Student: The target is a DUF5133 domain-containing protein from Streptomyces, possibly just one domain of it.

Target sequence: MLLPDRHLVADLLSRYRAWERLVLADPLDTTTRSRFEDVAYTLCVLMGQRTAREAIVKAEAYLRRIKPVPIFPEGTERVGPGVGDRP

Starting minibinder: SVREIWEILVRGIEGFARLMREVARSRRSRREKERIKREAIEDARRRFERKLEEALRRGEISRREAREIRREANRYFRFMEDL

The two are predicted to dock like this:
């Protein structure tokens, strides 16, 4: 299974954190806030989560794992094993 | 390469995020906002497919790789539809 490159996830998370710092430094800068919101949304979509907080947690877990797992569950699988887990 | 295809997808998601934020601020009806979202996602799907097919024709990815990438990318597009 081909999954998003860990480098791509790490880069996006790094960009999220950088923009977060800039927003905190100047909360009234609407341009900075807009850029932060765009990155936060992108991270949510890439991680399959509805909030940035959850997306960050999943991104960090994804980067820590030795064996990457699918971001979206298969639709299965019980699969009794199944199907995705078969020999 | 597979990395370049994923980068194209992420850039498309970033553009979609910007559009949706602009649409959310607009005075359009809920029905009109949903239509714009649906059209934007379909547009992103078409652009992604063109890049995928181009990479396949150039031998940069295999047919199996293209099927796997398309399958995974469709999950991202479906997620965007539900947001």

All structures and effects on binding here are computed predictions, not laboratory measurements.

The first step is I13R. Binder Ile13 rests against target Thr42 and Val45. True or false: the variant and the starting template are predicted to bind about equally?

Tutor: False; it is predicted to bind far worse, and no reliable pose emerges. A long, charged side chain probably cannot settle into this largely nonpolar spot. The template stays.

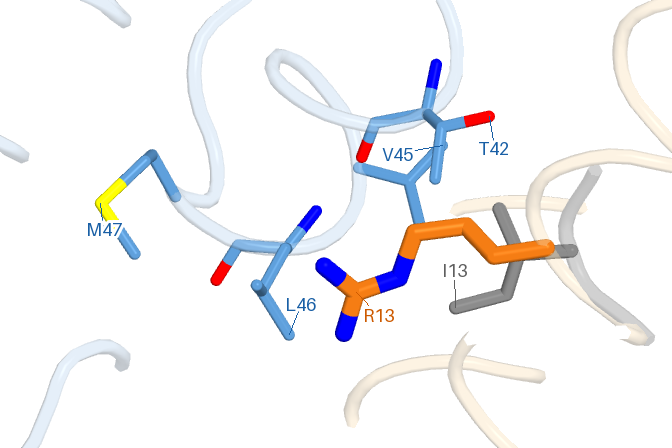
I13R on the earlier pose near target Thr42 and Val45, with the old side chain gray, the new one orange and target residues blue. Each close-up shows one of several predicted models, with close polar atoms joined by dashes; some don't hold up in repeat predictions, and the text doesn't count them.

Student: Binder Ile69, in the third helix, touches target Leu2. Is predicted binding tighter or looser after I69L?

Tutor: Much tighter, so this becomes the template. Leu69 still meets target Leu2, while binder Arg18 and Arg21 now pack against target Asp38, and binder Met20 against target Tyr41. Leucine's different branching may seat the helices better, though the local contact alone doesn't explain the gain.

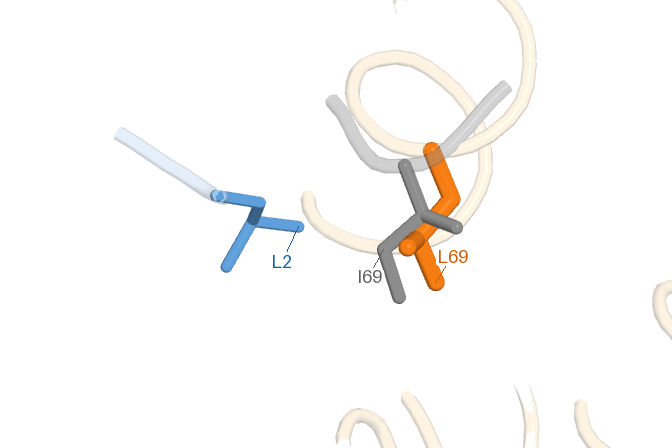
I69L beside target Leu2.

Student: Next come E4A, W6Q and A17S. Binder Glu4 has no lasting contact, Trp6 covers target Leu3, Pro4 and Leu8, and Ala17 meets target Asp38 and Tyr41. Do the predictions favor this set or disfavor it?

Tutor: Neither, it seems, so the template stays. Gln6 only grazes the target, while Ser17 adds a hydrogen bond to target Asp38. Gains and losses may cancel.

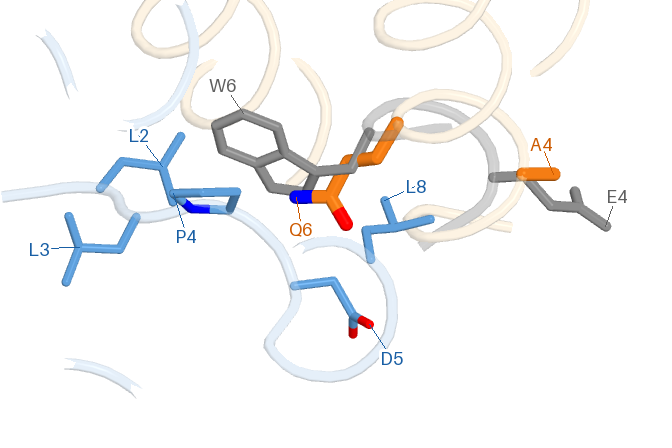
W6Q and E4A, with target Leu3, Pro4 and Leu8.

Student: How should E14M, A17S and E72F together rank in predicted binding? Binder Glu14 forms a salt bridge with target Arg15, Ala17 sits as before, and Glu72 brushes target Leu2.

Tutor: Below the template. Met14 lies against target Asp38, Val39 and Thr42, Ser17 again bonds to Asp38, and binder Phe72 covers the target's first four residues. The lost salt bridge may matter, but no mutation is isolated here.

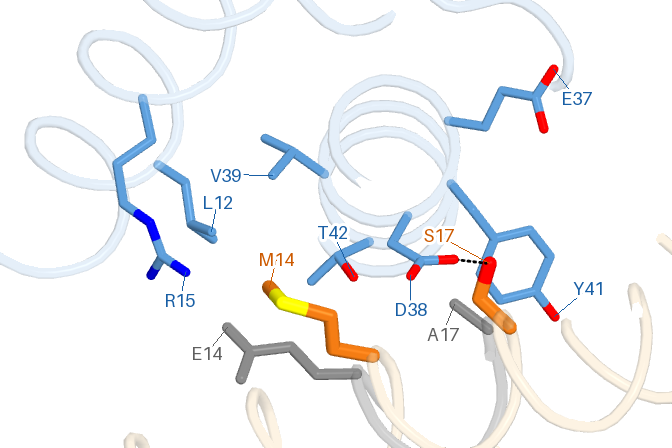
E14M and A17S, with target Arg15, Asp38 and Thr42.

Student: Now E7A, R75P and Y76A. Binder Glu7 skims target Leu8, and Arg75 meets target Phe72 and Glu74. Binder Tyr76 touches target Val45, Leu46 and Phe72, hydrogen-bonding to the Leu46 backbone. Is predicted binding about equal to the template's?

Tutor: No, far worse. Pro75 loses its hold and Ala76 hardly reaches target Val45. Removing the ring probably leaves a gap, and proline may also distort the helix.

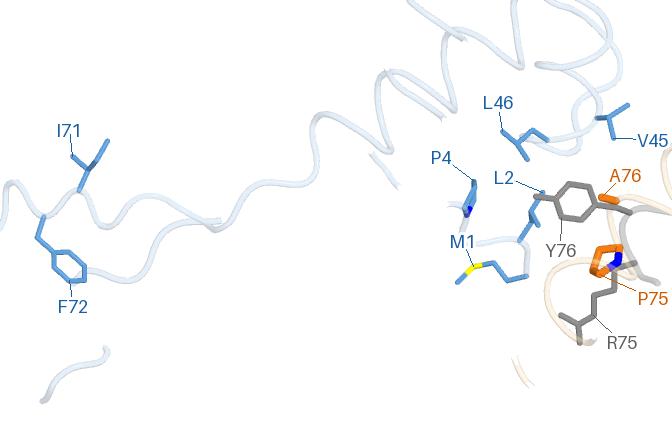
Y76A and R75P, with target Val45, Leu46 and Phe72.

Student: Take W6L, R21L and E68W. Binder Trp6 hydrogen-bonds to the target's Leu3 backbone, Arg21 pairs with target Asp38, and Glu68 touches target Leu2. Tighter or looser in the prediction?

Tutor: Neither, really, and the template stays. The binder adopts a different pose, with Leu6 on target Leu2, Leu21 on target Leu12, Arg15 and Thr42, and Trp68 making no lasting contact. The tie therefore says little about these mutations in the original arrangement.

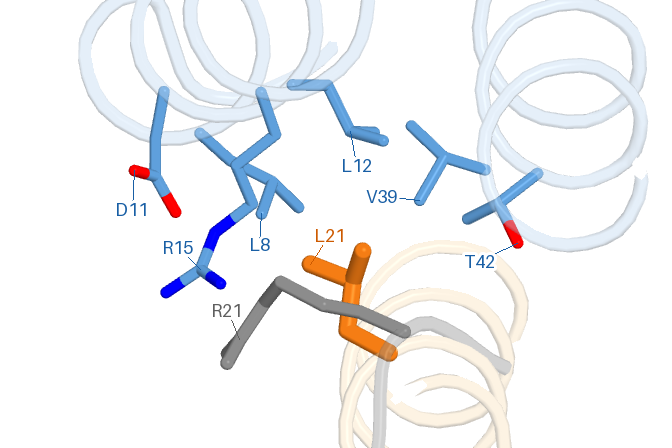
R21L, with the old binder laid onto the new pose, near target Leu12, Arg15 and Thr42.

Student: Do V2A, R25G and Y76N help or hurt predicted binding? Binder Val2 touches target Leu2, Arg25 bonds to target Ser34 and Glu37, and Tyr76 lies across target Val45, Leu46 and Phe72.

Tutor: They hurt it greatly. Ala2 and Gly25 lose contact, and Asn76 keeps only target Val45. Both sets that remove Tyr76 fare badly, suggesting its ring matters, though other losses accompany it each time.

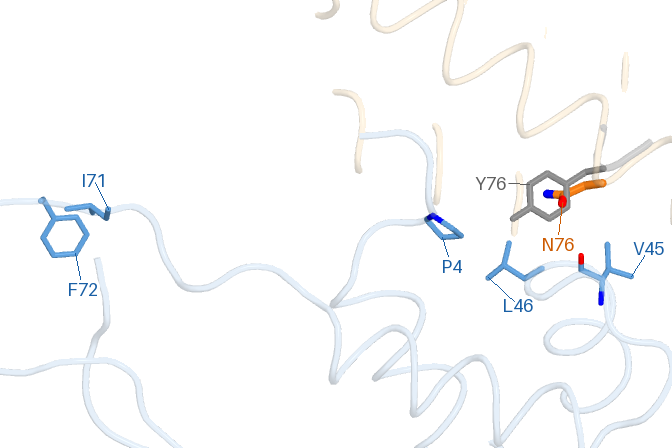
Y76N near target Val45, Leu46 and Phe72.

Student: Where does A17S alone rank in predicted binding? Binder Ala17 nestles against target Asp38 and Tyr41.

Tutor: Below the template, despite Ser17's hydrogen bond to target Asp38. Binder Met20 leaves target Tyr41, and binder Arg18 ends up near the like-charged target Arg35. Serine is more polar than alanine and less suited to helices, which may outweigh the bond. Its companion mutations in the earlier tie may have masked that cost.

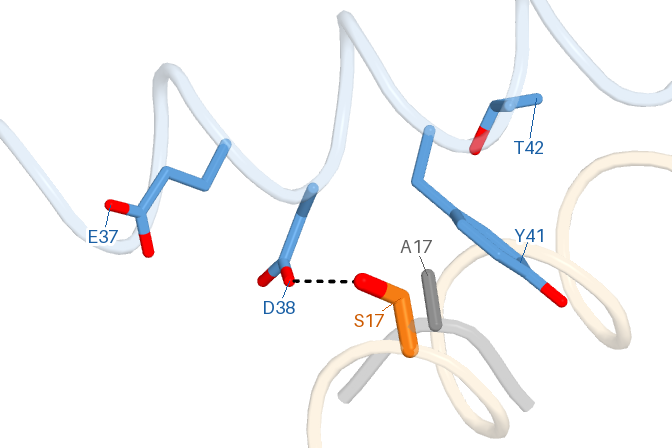
A17S beside target Asp38 and Tyr41.

Student: Binder Leu83, the last residue, leans on target Tyr41 and Arg50. True or false: L83N leaves predicted binding about the same?

Tutor: False; it is predicted to bind worse. Asn83 only brushes those residues, and the pose shifts. Leucine probably suits the tyrosine ring and the arginine's hydrocarbon stem better than a polar amide does.

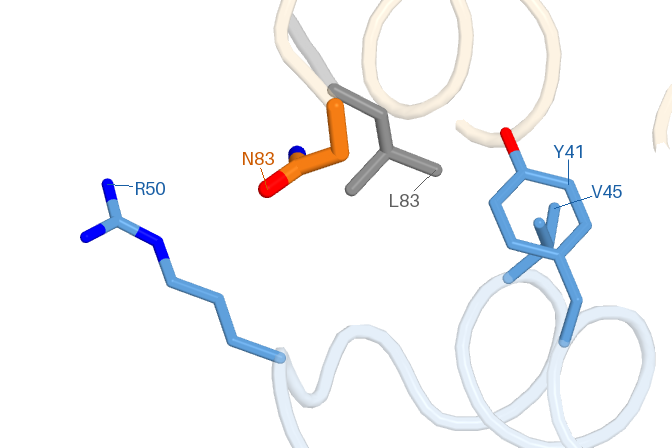
L83N near target Tyr41 and Arg50.

Student: Next are F16R, R21D and E68D. Binder Phe16 contacts target Tyr41, Arg21 pairs with target Asp38, and Glu68 touches target Leu2. Is the expected binding tighter or looser?

Tutor: Far looser, with no trustworthy pose to inspect. Asp21 would put a negative charge near target Glu37 and Asp38, and Arg16 would replace a nonpolar ring with a charge. Either could contribute.

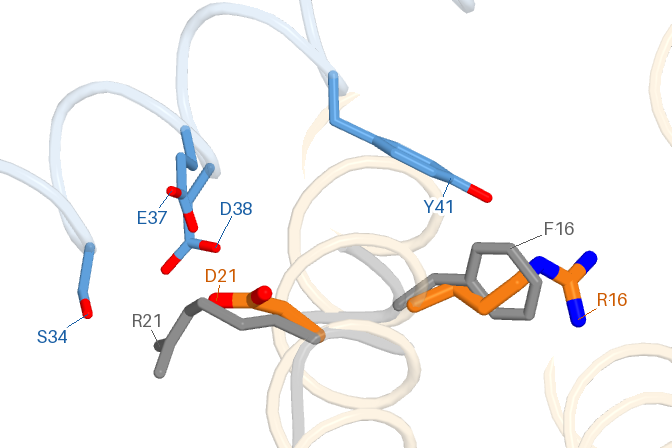
R21D and F16R on the earlier pose, near target Glu37, Asp38 and Tyr41.

Student: Do the predictions favor V2E, I13A and E65M? Binder Val2 and Glu65 both touch target Leu2, and Ile13 sits on target Thr42 and Val45.

Tutor: They strongly disfavor them, and the binder's placement is again uncertain. Alanine may underfill the spot where arginine seemed unsuitable, but the other mutations could share the blame.

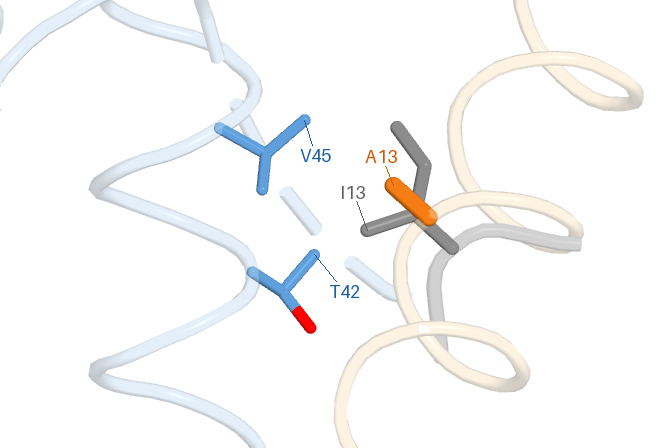
I13A near target Thr42 and Val45.

Student: How should R21S rank in predicted binding? Binder Arg21 lies along target Ser34 and Asp38, with a salt bridge to the latter.

Tutor: Far below the template. Ser21 hydrogen-bonds to target Asp38, but the salt bridge is gone, as is the one from binder Arg25 to target Glu37. This pose seems to need arginine's reach and charge; leucine here tied only in a different pose.

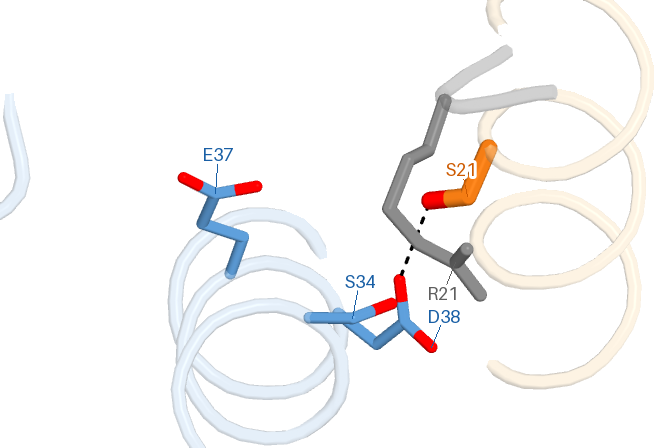
R21S near target Ser34, Glu37 and Asp38.

Student: Consider W6F, V10K and R25K. Binder Trp6 bonds to the target's Leu3 backbone, Val10 touches target Leu8, and Arg25 holds target Ser34 and Glu37. Are variant and template expected to bind about equally?

Tutor: No, the variant is predicted to bind far worse, in a shifted pose. Phe6 cannot make the backbone bond, and Lys25 loses contact. Lys10 pairs with target Asp11 but sits near target Arg15, where repulsion may offset that gain.

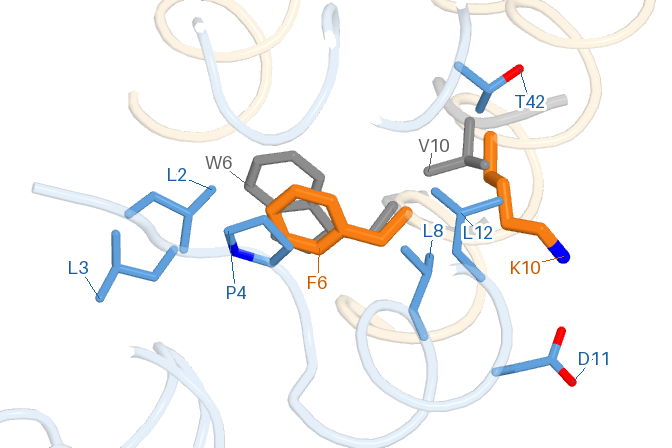
W6F and V10K, with target Leu3, Leu8 and Asp11.

Student: Binder Phe79 fits against target Val45, Gly48, Gln49 and Phe72. Tighter or looser predicted binding after F79Y?

Tutor: Looser. Tyr79 keeps most of that packing and hydrogen-bonds to the target's Gln49 backbone, but binder Asp82 loses its backbone bond to target Arg50. Making room for the hydroxyl may displace the end of the helix.

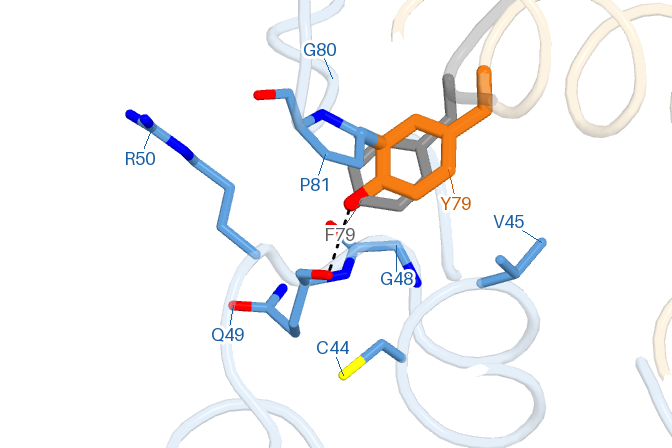
F79Y among target Val45, Gly48, Gln49 and Arg50.

Student: Does V2L help or hurt in the predictions? Binder Val2 rests on target Leu2.

Tutor: It hurts a great deal. Although larger, the binder's new leucine scarcely touches target Leu2. Valine's compact shape may fit better, but so small a contact change doesn't fully explain the drop.

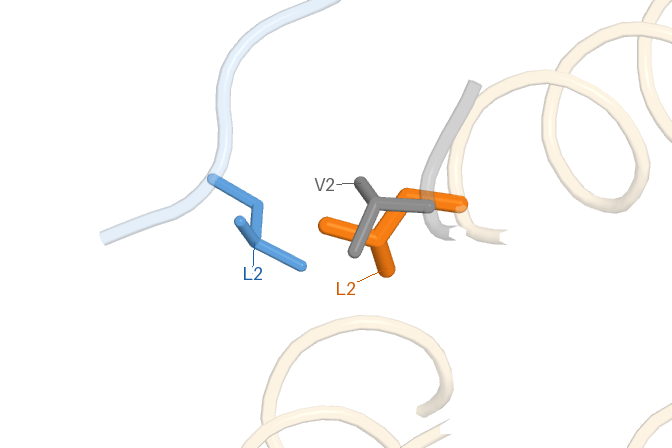
V2L beside target Leu2.

Student: Binder Glu68 also lies against target Leu2. Where does E68F rank in predicted binding?

Tutor: Far below the template, with no dependable pose. The cause is unclear. Bulk alone is a doubtful explanation, since tryptophan here was part of a tie, albeit in another pose.

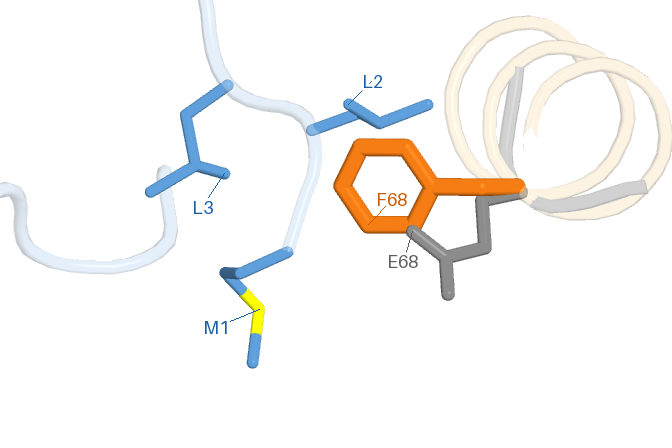
E68F on the earlier pose, near target Met1, Leu2 and Leu3.

Student: Binder Asp82 hydrogen-bonds through its backbone to target Arg50. True or false: D82L is predicted to bind about as well as the template?

Tutor: False; it is predicted to bind far worse. The bond disappears, and Leu82 hardly touches target Arg50. Aspartate may help position that backbone, with its negative charge suiting the nearby arginine.

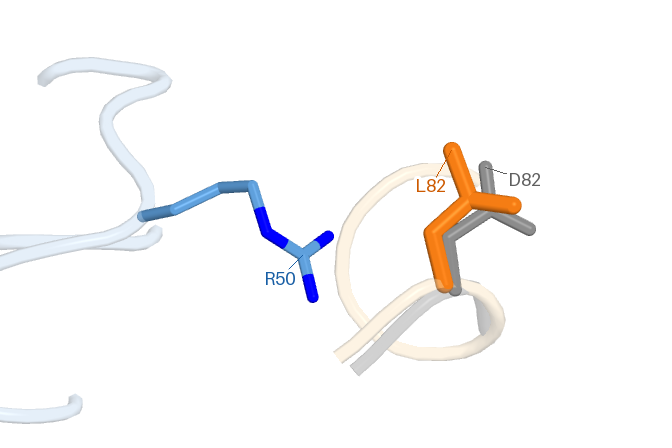
D82L near target Arg50, with the old binder laid onto the new pose.

Student: Now W6Q, E54R and E72F. Binder Trp6 covers target Leu3, Pro4 and Leu8, Glu54 in the second helix has no lasting contact, and Glu72 grazes target Leu2. Is predicted binding tighter or looser?

Tutor: Tighter, and this becomes the template. Gln6 hydrogen-bonds to the backbone of target Leu3 and Asp5, binder Phe72 covers target Leu2, Leu3 and Pro4, and Arg54 stays clear of the target. The amide and ring may complement each other along the target's N-terminal stretch. Each appeared earlier in a set that brought no gain, so no single mutation earns the credit.

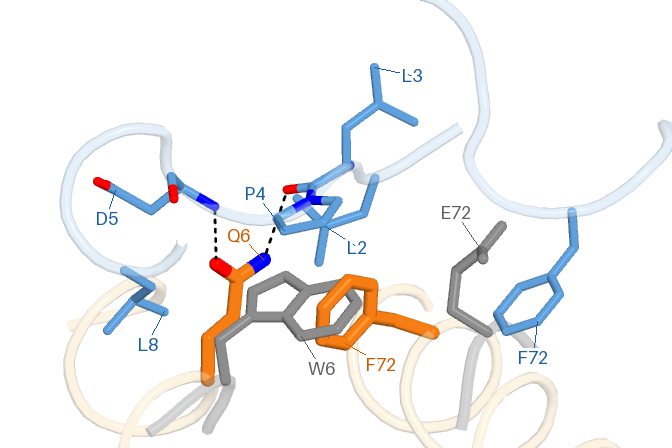
W6Q and E72F, with target Leu2, Leu3, Pro4 and Asp5.

Student: Do the predictions favor Q6Y, L69M and R71M? Binder Gln6 makes those backbone bonds, Leu69 touches target Leu2, and Arg71 meets target Glu77.

Tutor: They strongly disfavor them, so the template stays. Tyr6 lies against the same stretch without the hydrogen bonds, Met69 still touches target Leu2, and Met71 loses contact. The missing bonds are a plausible cause, though position 69 has also proved sensitive.

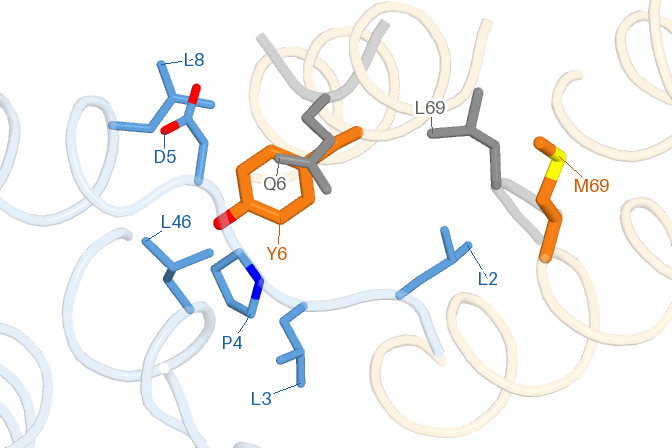
Q6Y and L69M, with target Leu2, Leu3 and Asp5.

Student: Which design is best overall?

Tutor: The one carrying I69L plus W6Q, E54R and E72F. It is predicted to bind far better than the start, with a confidently modelled interface.

Final sequence: SVREIQEILVRGIEGFARLMREVARSRRSRREKERIKREAIEDARRRFERKLERALRRGEISRREARELRRFANRYFRFMEDL

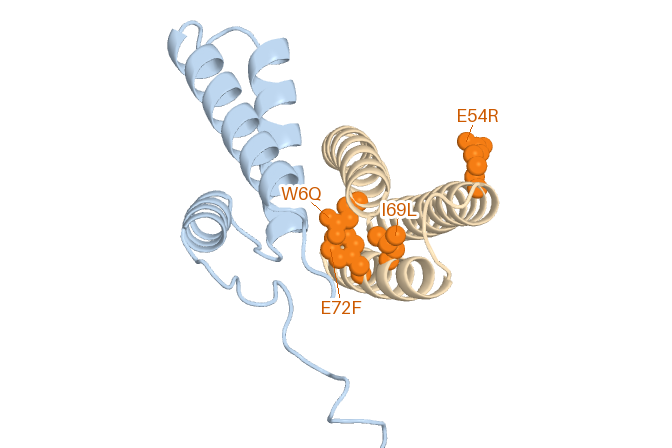
The final complex, with the target pale blue, the binder pale orange and side chains that differ from the start as orange spheres.

Student: What does this target want from a binder?

Tutor: The predictions favor a mostly nonpolar center spanning the first and third helices. Binder Ile13, Phe16, Ala17 and Met20 cover the surface around target Tyr41, Thr42 and Val45, while Tyr76, Phe79, Met80 and Leu83 extend it toward target Leu46, Arg50 and Phe72.

Along the target's N-terminal stretch, they favor binder Val2 and Leu69 against Leu2, and, as part of a combination, a hydrogen-bonding Gln6 with an aromatic Phe72.

Around the edges, they favor complementary charges: binder Arg21 and Arg25 facing target Asp38 and Glu37, Glu14 facing target Arg15, and Asp82 near target Arg50. The evidence for positions 21 and 82 is the more direct.

They disfavor arginine at binder position 13, a polar amide at 83, and extra hydroxyls at 17 or 79, even when those form hydrogen bonds. Nor is added greasy bulk a safe bet, as leucine at 2 or 82 and phenylalanine at 68 each sharply weaken predicted binding.